The target was Prp, a ribosomal processing cysteine protease from a Clostridiaceae bacterium. The site lay mainly on β-strands, where Y7, A16, L57 and Y66 of the target offered nonpolar surface among the polar and charged R18, T20, T59, E61 and K64. All structures and binding outcomes described here were computed rather than measured.

Target sequence: MIEVTIYRQKNGFTNAFRMTGHAGQGEYGQDIICAAVSGLAQSIIGSLQEIVGIEPLYTLEEGKIYCEIEEDVLNKSGRIQADALMRTVEIGARQIQASYGSQFLTVFVITSQEGQND

Starting binder, a 126-residue nanobody (VHH): DVQLVESGGGLVQAGGSLRVSCAASGRFVSRMQLGWFRQAPGKEREFVAAISPDGVSTYYADSVKGRFTISRDSAKNTVYLQMNSLKPEDTAVYYCAAAHLPPGIMMTSPSQVFYWGQGTQVTVSS

A model of the two together, with the target as the first chain:
């Protein structure tokens, strides 16, 4: 099973995501699920770099994907762009889950109790 | 390519003290949470303690709170667990753990862990 965890600050800003595990044993369609998850993560990390112009803290290893951005380094426009990109991870992960089934991919959202406010 | 190497395990009498350490190396280790989990024979691996990358925030399992202290040398990326007032039920293999988590979220579950050490045996005799 792939676990996708979306981290949201108390002020509503989505500042990190994690994607861990594997879709399952090498059955038909399971490589495509892992590829979809990896493609989603890489697209968002690349978009943060090329569209927003920031360098996230990230790991892209088999079964271990993480991306974190700091709200404090963003101007108002960059914050809107970055938040939209980070929220796209949740949307994309839920669409992959809906296409293939929750036994392969589960989405969690965690809101920080002590997140930074603007 | 993160490596975690534990040391300092051994045999100690109940009521005694022991310090275990974990040398962490690899890319982005300075931005990772470090911590300790333990596994007794026939049991699941359970959380013991975690410390934030900057060493300021710590968190403990209820069963060890007040007896164990986690600390971190940020320059060397080495994490320590000082275990005092040891009890026979503290007998376990102690595993160093590392994970990426955002500020304010502490590593408290094995499912959050990205990298594990090999483990070091701690045995508390009565």
């Amino acid at each position: 099973m792939i676990e996708v965890t979306i981290y949201r600050q108390k002020n509503g800003f989505t500042n990190a995501f994690r994607m861990t595990g594997h879709a399952g044993q090498g059955e038909y369609g399971q490589d495509i699920i892992c590829a979809a998850v990896s493609g989603l993560a890489q697209s968002i990390i690349g978009s943060l770099q090329e569209i927003v112009g920031i360098e996230p803290l990230y790991t892209l290893e088999e079964g271990k994907i993480y991306c974190e951005i700091e709200e404090d380094v963003l101007n108002k426009s960059g914050r809107i762009q970055a938040d939209a990109l980070m929220r796209t991870v949740e949307i994309g992960a839920r669409q992959i889950q809906a296409s293939y089934g929750s036994q392969f991919l589960t989405v969690f959202v965690i809101t920080s109790q002590e997140g930074q406010n603007d | 390519d993160v490596q975690l190497v534990e040391s300092g395990g051994g045999l100690v009498q109940a009521g005694g003290s022991l310090r275990v350490s974990c040398a962490a190396s690899g890319r982005f280790v300075s931005r990772m949470q470090l911590g300790w989990f333990r596994q007794a024979p026939g049991k699941e691996r359970e959380f013991v303690a975690a410390i934030s990358p900057d060493g300021v925030s710590t968190y403990y399992a209820d069963s060890v709170k007040g007896r164990f202290t986690i600390s971190r040398d940020s320059a060397k990326n080495t994490v320590y667990l000082q275990m005092n007032s040891l009890k026979p039920e503290d007998t376990a293999v102690y595993y160093c753990a590392a994970a990426h988590l955002p500020p304010g979220i502490m590593m408290t579950s094995p499912s959050q862990v990205f990298y594990w050490g090999q483990g070091t045996q701690v045995t508390v005799s009565s």

Residues were numbered sequentially along each chain, without an antibody numbering scheme, and belong to the binder unless assigned to the target. CDR3 supplied most of the starting interface through H100, L101, P102, I105, Q112, F114 and Y115, while R31 of CDR1 rested on target L57. Each candidate was made from and compared with the running best, initially the starting binder.

Predicted binding strength for the I105F/Y115V variant was far lower than for the running best. I105 had packed against target Y7, while Y115 had hydrogen-bonded to target E61 and leaned on target K64. Phenylalanine adds bulk and valine cannot make that hydrogen bond, but no reliable pose emerged to show which mattered.

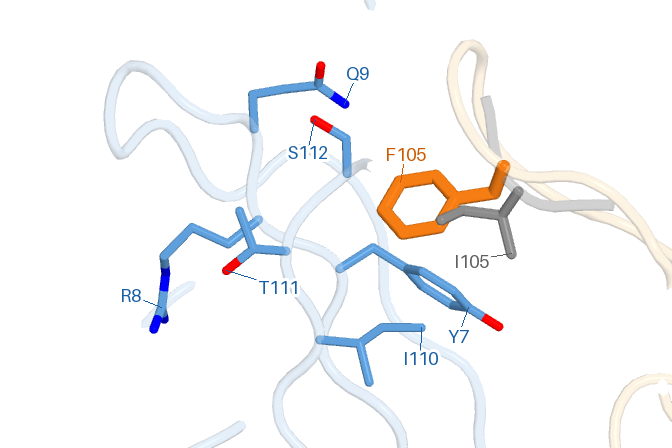
I105F is shown near target Y7, I110 and S112, with the old side chain gray, the new one orange and target residues blue. Only one of the repeated predictions is pictured each time, with dashes for its possible hydrogen bonds; the discussion ignores those that don't recur across predictions.

Modelled binding to the target under I105V/F114N was severely impaired. F114 had lain across target R18, T20 and Y66, with a backbone hydrogen bond to target K64. The candidate could not be placed with confidence. A small, polar asparagine probably replaced the ring poorly, although shortening I105 may also have contributed.

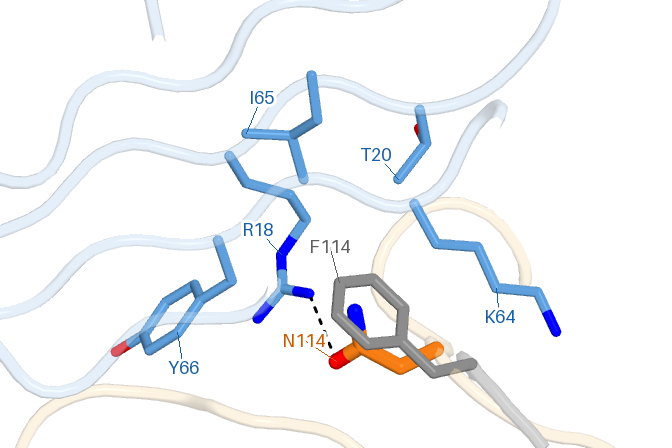
F114N is shown with target R18, T20, K64 and Y66.

The binder bearing H100G/P102V/Y115W was predicted to underperform the running best by a wide margin. H100 had contacted target L57, T59 and Y66, P102 had nestled among target Y7, A16 and Y66, and Y115 had bonded to target E61. The new pose was uncertain. Adding glycine and removing proline may have loosened CDR3 while also removing packing surface.

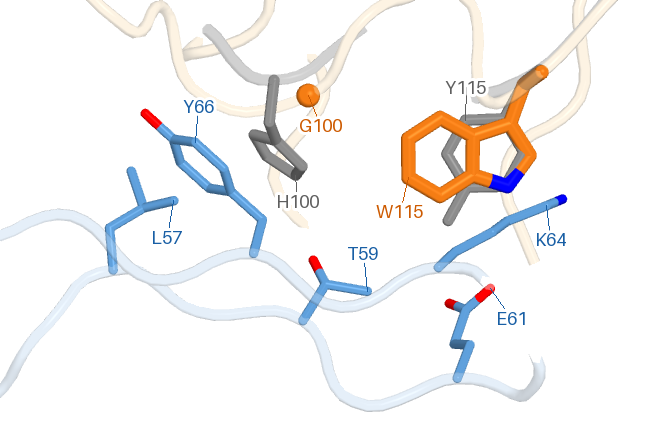
Y115W and H100G are overlaid on the earlier pose, beside target L57, T59, E61, K64 and Y66.

Against the target, the R31S/I105M variant was computed to perform worse than the running best. The original side chains had touched target L57 and Y7, respectively, and their replacements had no dependable placement. The shorter reach of serine or the flexibility of methionine could have weakened that packing.

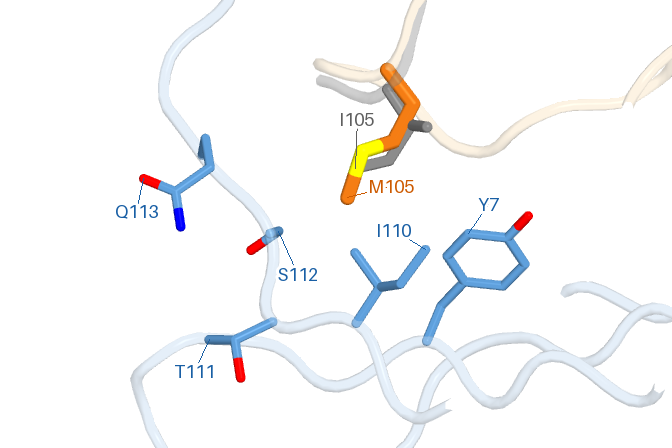
I105M is shown near target Y7, I110 and S112.

The F28L/P102A/F114Y variant was assessed next, and its predicted binding was much weaker than that of the running best. F28 in CDR1 had only grazed target Y58, whereas P102 and F114 had both packed around target Y66. The CDR3 substitutions, which trimmed a ring and added a hydroxyl, were thus the likelier causes, though no trustworthy pose supported this inference.

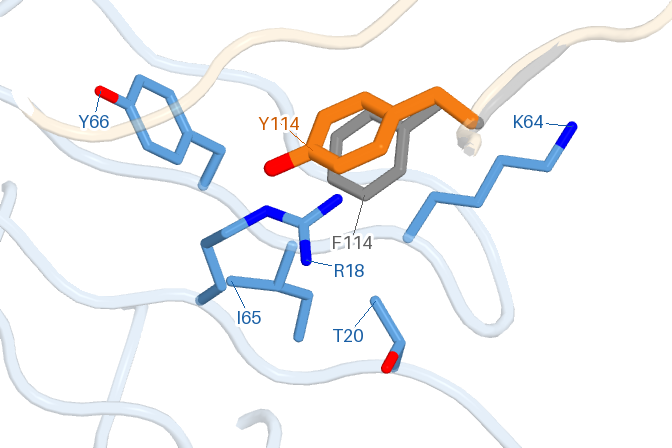
F114Y is overlaid on the earlier pose, with target R18, T20, K64 and Y66.

For the S111D/F114L variant, computed binding strength fell far below that of the running best. S111 in CDR3 had made only marginal contact with target R18. Aspartate might have paired with that arginine, but the complex was not confidently modelled. Leucine retained hydrophobicity, hinting that the broad, flat shape of F114 also mattered.

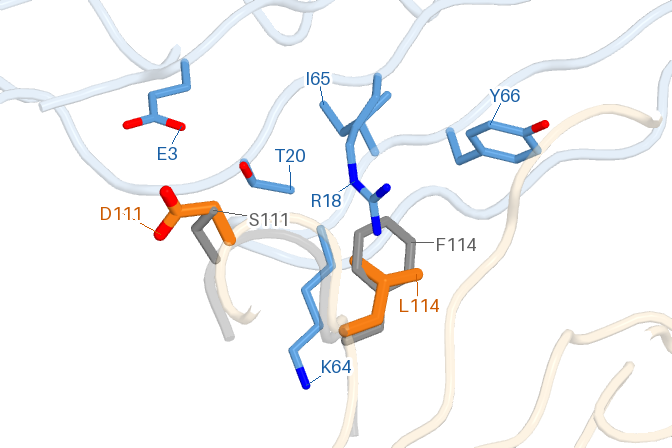
F114L and S111D are shown with target E3, R18, T20, K64 and Y66.

Under L34M/H100F, predicted binding to the target was improved. F100 kept the backbone hydrogen bond to target R18 and the packing on target L57 and Y66, and it packed against target T59 where histidine had hydrogen-bonded. Elsewhere, F28 gained packing on target L57, and Y115 on target E61. Position 34 in CDR1 had no persistent target contact before or after, so a better nonpolar fit at 100 was the likelier explanation, although it was not isolated. Both substitutions were carried forward.

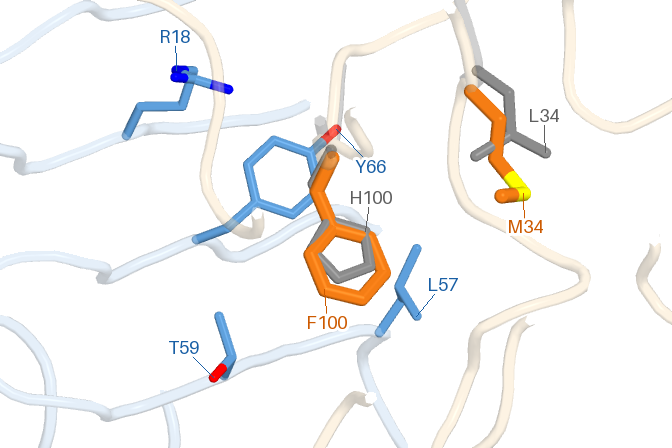
H100F and L34M are shown with target R18, L57, T59 and Y66.

The binder bearing D54S/P103K outperformed the running best in the predictions. D54 in CDR2 had lacked a stable contact, whereas S54 packed against the target's C-terminal D118 and hydrogen-bonded to its backbone, perhaps because repulsion between acids had been removed. P103 in CDR3 had only brushed target E68, whereas K103 lay along target Q113, Q116 and N117 and paired backbones with the first of these. P53 and L101 also reached target N117, and P102 reached target S112. Both substitutions entered the running best.

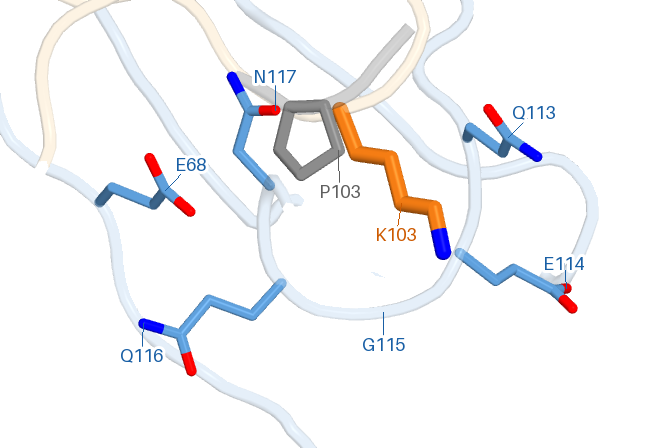
P103K is shown with target E68, Q113, Q116 and N117.

Against the target, the S54E/V56Y variant was expected to perform worse than the running best. S54 had bonded to target D118 and V56 had lightly touched it, but neither new CDR2 residue held a contact. P53 and L101 also lost their hold on target N117. Like the original aspartate, glutamate at 54 plausibly repelled the acidic end of the target.

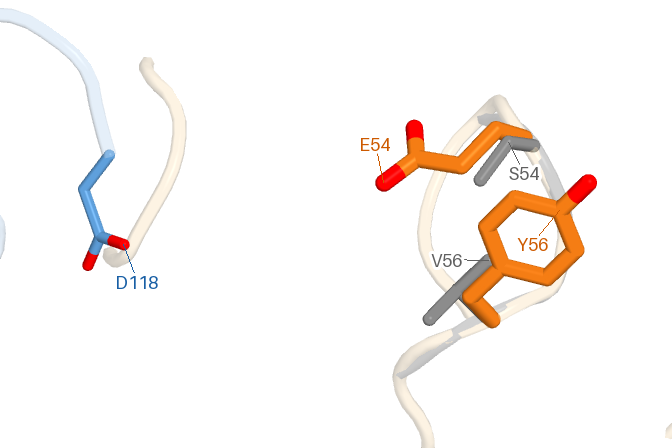
S54E and V56Y are shown with target D118.

When the K103P/I105V variant was assessed, its modelled binding was far weaker than that of the running best. The restored proline gave up the lysine's contacts with the target's tail and merely skimmed target E68, and tail contacts from P53, S54 and L101 were lost too. V105 still met target Y7, though with a smaller side chain. The two effects could not be separated.

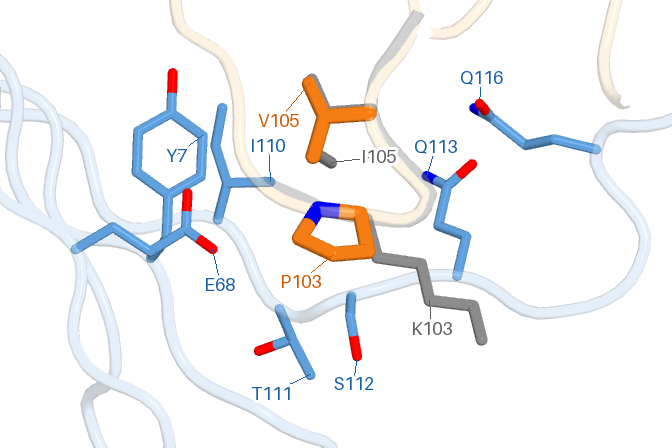
K103P and I105V are shown with target Y7, E68, S112, Q113 and Q116.

Predicted binding strength for the F28L/V56R/K103P variant was higher than for the running best. L28 packed on target L57 as phenylalanine had, and R56 lost valine's faint contact with target D118. P103 made only glancing contacts, and the links to target N117 disappeared again. S54, however, exchanged its bond to the backbone of target D118 for new hydrogen bonds to that residue. These contacts did not clearly explain the gain, but K103 was dispensable here, which cast suspicion on I105V in the preceding candidate. All three substitutions were carried forward.

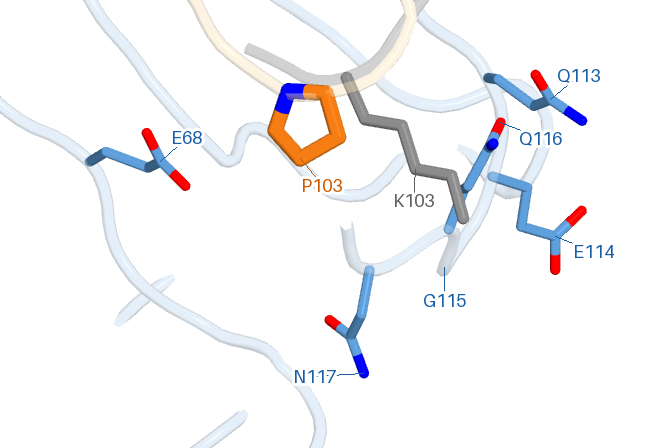
K103P is shown with target E68 and Q113 through N117.

Computed binding under R31A/P53I/L101I was greatly impaired. A31 still touched target L57, and I53 replaced proline's packing on target D118 with a backbone hydrogen bond. I101 lost leucine's packing on target R18 and scarcely reached target Y66. F100 also lost its backbone bond to target R18, although S111 gained one, and L28 left target L57. The β-branched isoleucine at 101 may have shifted CDR3.

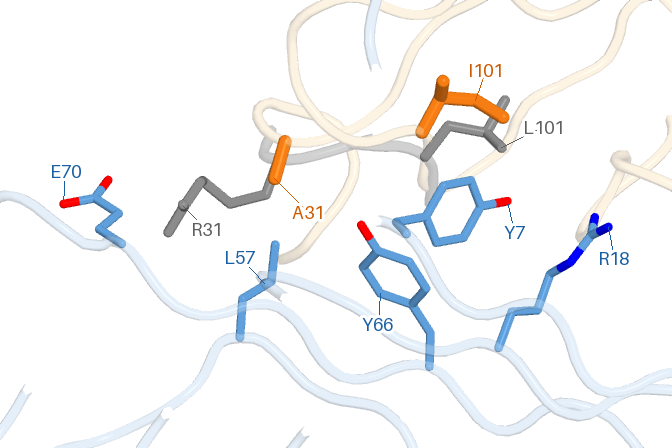
L101I and R31A are shown with target Y7, R18, L57 and Y66.

The binder bearing S111H/F114R was predicted to fall far short of the running best. S111 had sat at the fringe of target R18, and F114 had packed among target R18, T20, K64 and Y66. No credible pose was obtained, but arginine at 114 would be expected to sit poorly between two positively charged target side chains.

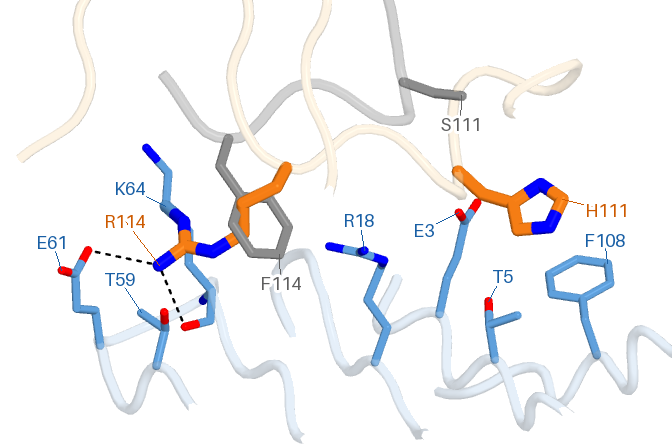
F114R and S111H are shown with target E3, R18, E61 and K64.

Against the target, the F100N/L101Y variant performed worse than the running best in the modelling. N100 hydrogen-bonded to target T59 and still touched target Y66, but both it and L28 lost target L57. Y101 kept the packing on target R18 and added a backbone bond to target Y66, while Q112 gained hydrogen bonds to target E3, R18 and T20. The added polar contacts apparently did not repay the lost nonpolar packing.

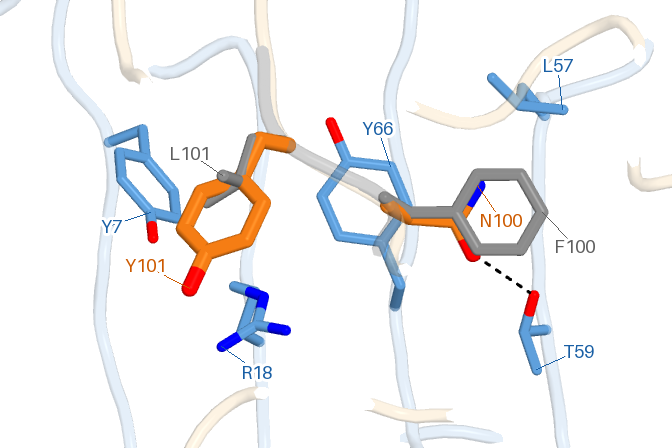
F100N and L101Y are shown with target Y7, R18, L57, T59 and Y66.

On assessment of the F100Y/Y115E variant, predicted binding was weaker than that of the running best. Y100 reproduced the contacts of phenylalanine, although L28 parted from target L57. E115 formed a salt bridge with target K64 but placed a negative charge beside target E61, to which tyrosine had hydrogen-bonded. That repulsion and the loss of the ring probably outweighed the salt bridge, though a cost from the hydroxyl at 100 was not excluded.

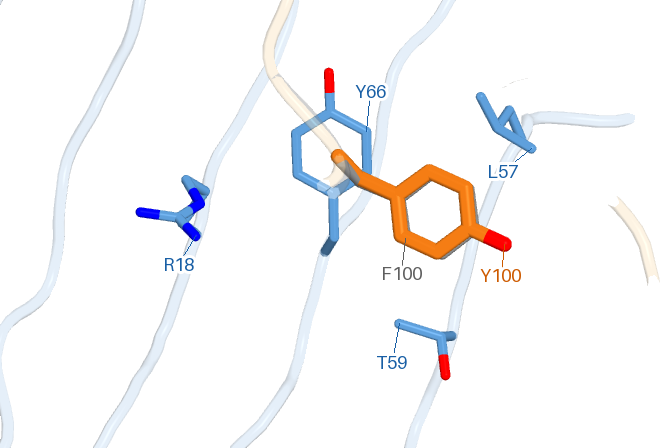
F100Y is shown with target R18, L57, T59 and Y66.

Expected binding strength for the F114I/Y115V variant was much lower than for the running best. The adjacent aromatic residues had together covered target R18, T20, E61, K64 and Y66. The candidate's binding mode was unresolved, and two smaller, branched side chains presumably could not span the same surface.

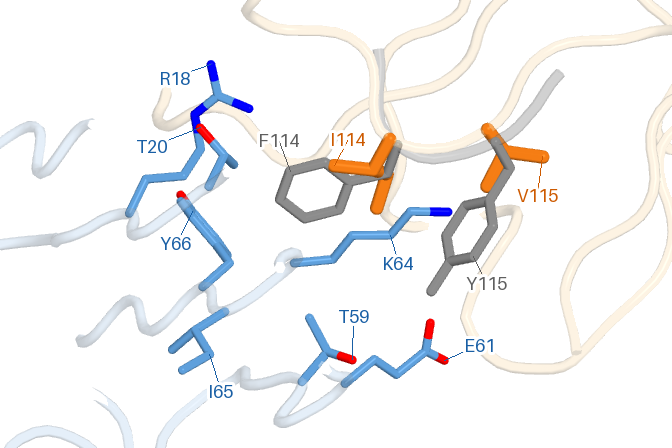
F114I and Y115V are shown with target R18, T20, E61, K64 and Y66.

Under L28I/I105V, modelled binding to the target was sharply impaired. I28 lost leucine's contact with target L57, and V105 kept target Y7 but no longer reached target S112. The backbone bond from F100 to target R18 also disappeared, while F114 gained contact with target T59. Both substitutions were conservative, suggesting that exact shape mattered at one or both positions.

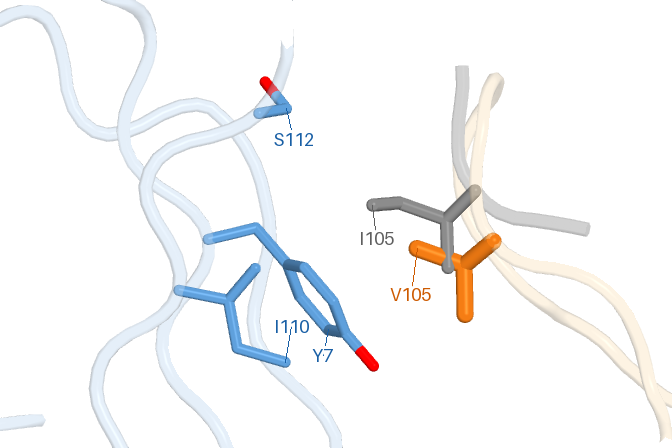
I105V is shown with target Y7, I110 and S112.

The binder bearing F100G/Q112L/Y115H was computed to underperform the running best severely. Positions 100 and 112 retained their backbone hydrogen bonds to target R18. Glycine, however, gave up the packing on target L57, T59 and Y66, and H115 kept only a tenuous contact with target E61 and none with target K64. The backbone bonds seemed insufficient without the aromatic packing.

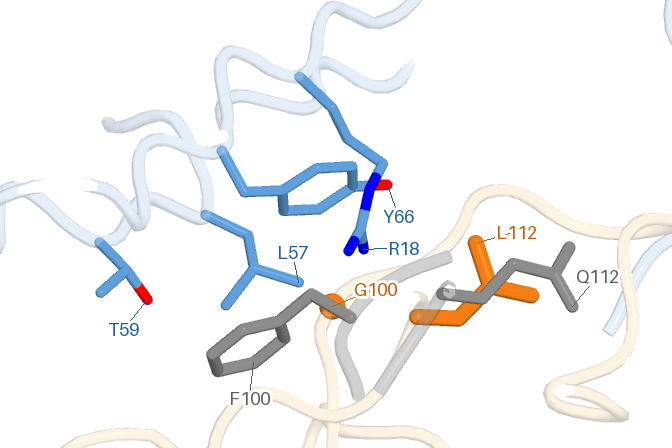
F100G and Q112L are shown with target R18, L57, T59 and Y66.

The best design overall was the F28L/V56R/K103P candidate, which was predicted to bind far better than the starting binder and had a confidently modelled interface. With position 103 restored to proline, it differed from the start by F28L/L34M/D54S/V56R/H100F.

Final sequence: DVQLVESGGGLVQAGGSLRVSCAASGRLVSRMQMGWFRQAPGKEREFVAAISPSGRSTYYADSVKGRFTISRDSAKNTVYLQMNSLKPEDTAVYYCAAAFLPPGIMMTSPSQVFYWGQGTQVTVSS

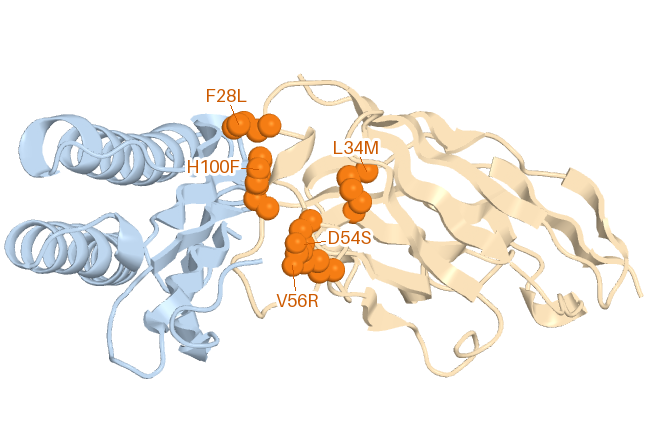
The final complex is shown with the target pale blue, the binder pale orange and side chains differing from the start as orange spheres.

Because substitutions were always tested in groups, the preferences of single positions remained inferences. The predictions favored an interface carried by CDR3 aromatics: phenylalanine at 100 over target L57, T59 and Y66, phenylalanine at 114 between target R18 and K64, and tyrosine at 115 bonded to target E61. Around these they favored closely fitting nonpolar residues, with L101 on target R18, P102 and I105 on target Y7, and L28 joining R31 on target L57. In CDR2 they favored a small, neutral hydrogen-bond donor at 54, which held target D118 together with S52 and P53. They disfavored candidates with acidic residues at 54 or 115, small or polar residues at 100, valine at 105, or any tested replacement of L101, P102, F114 or Y115.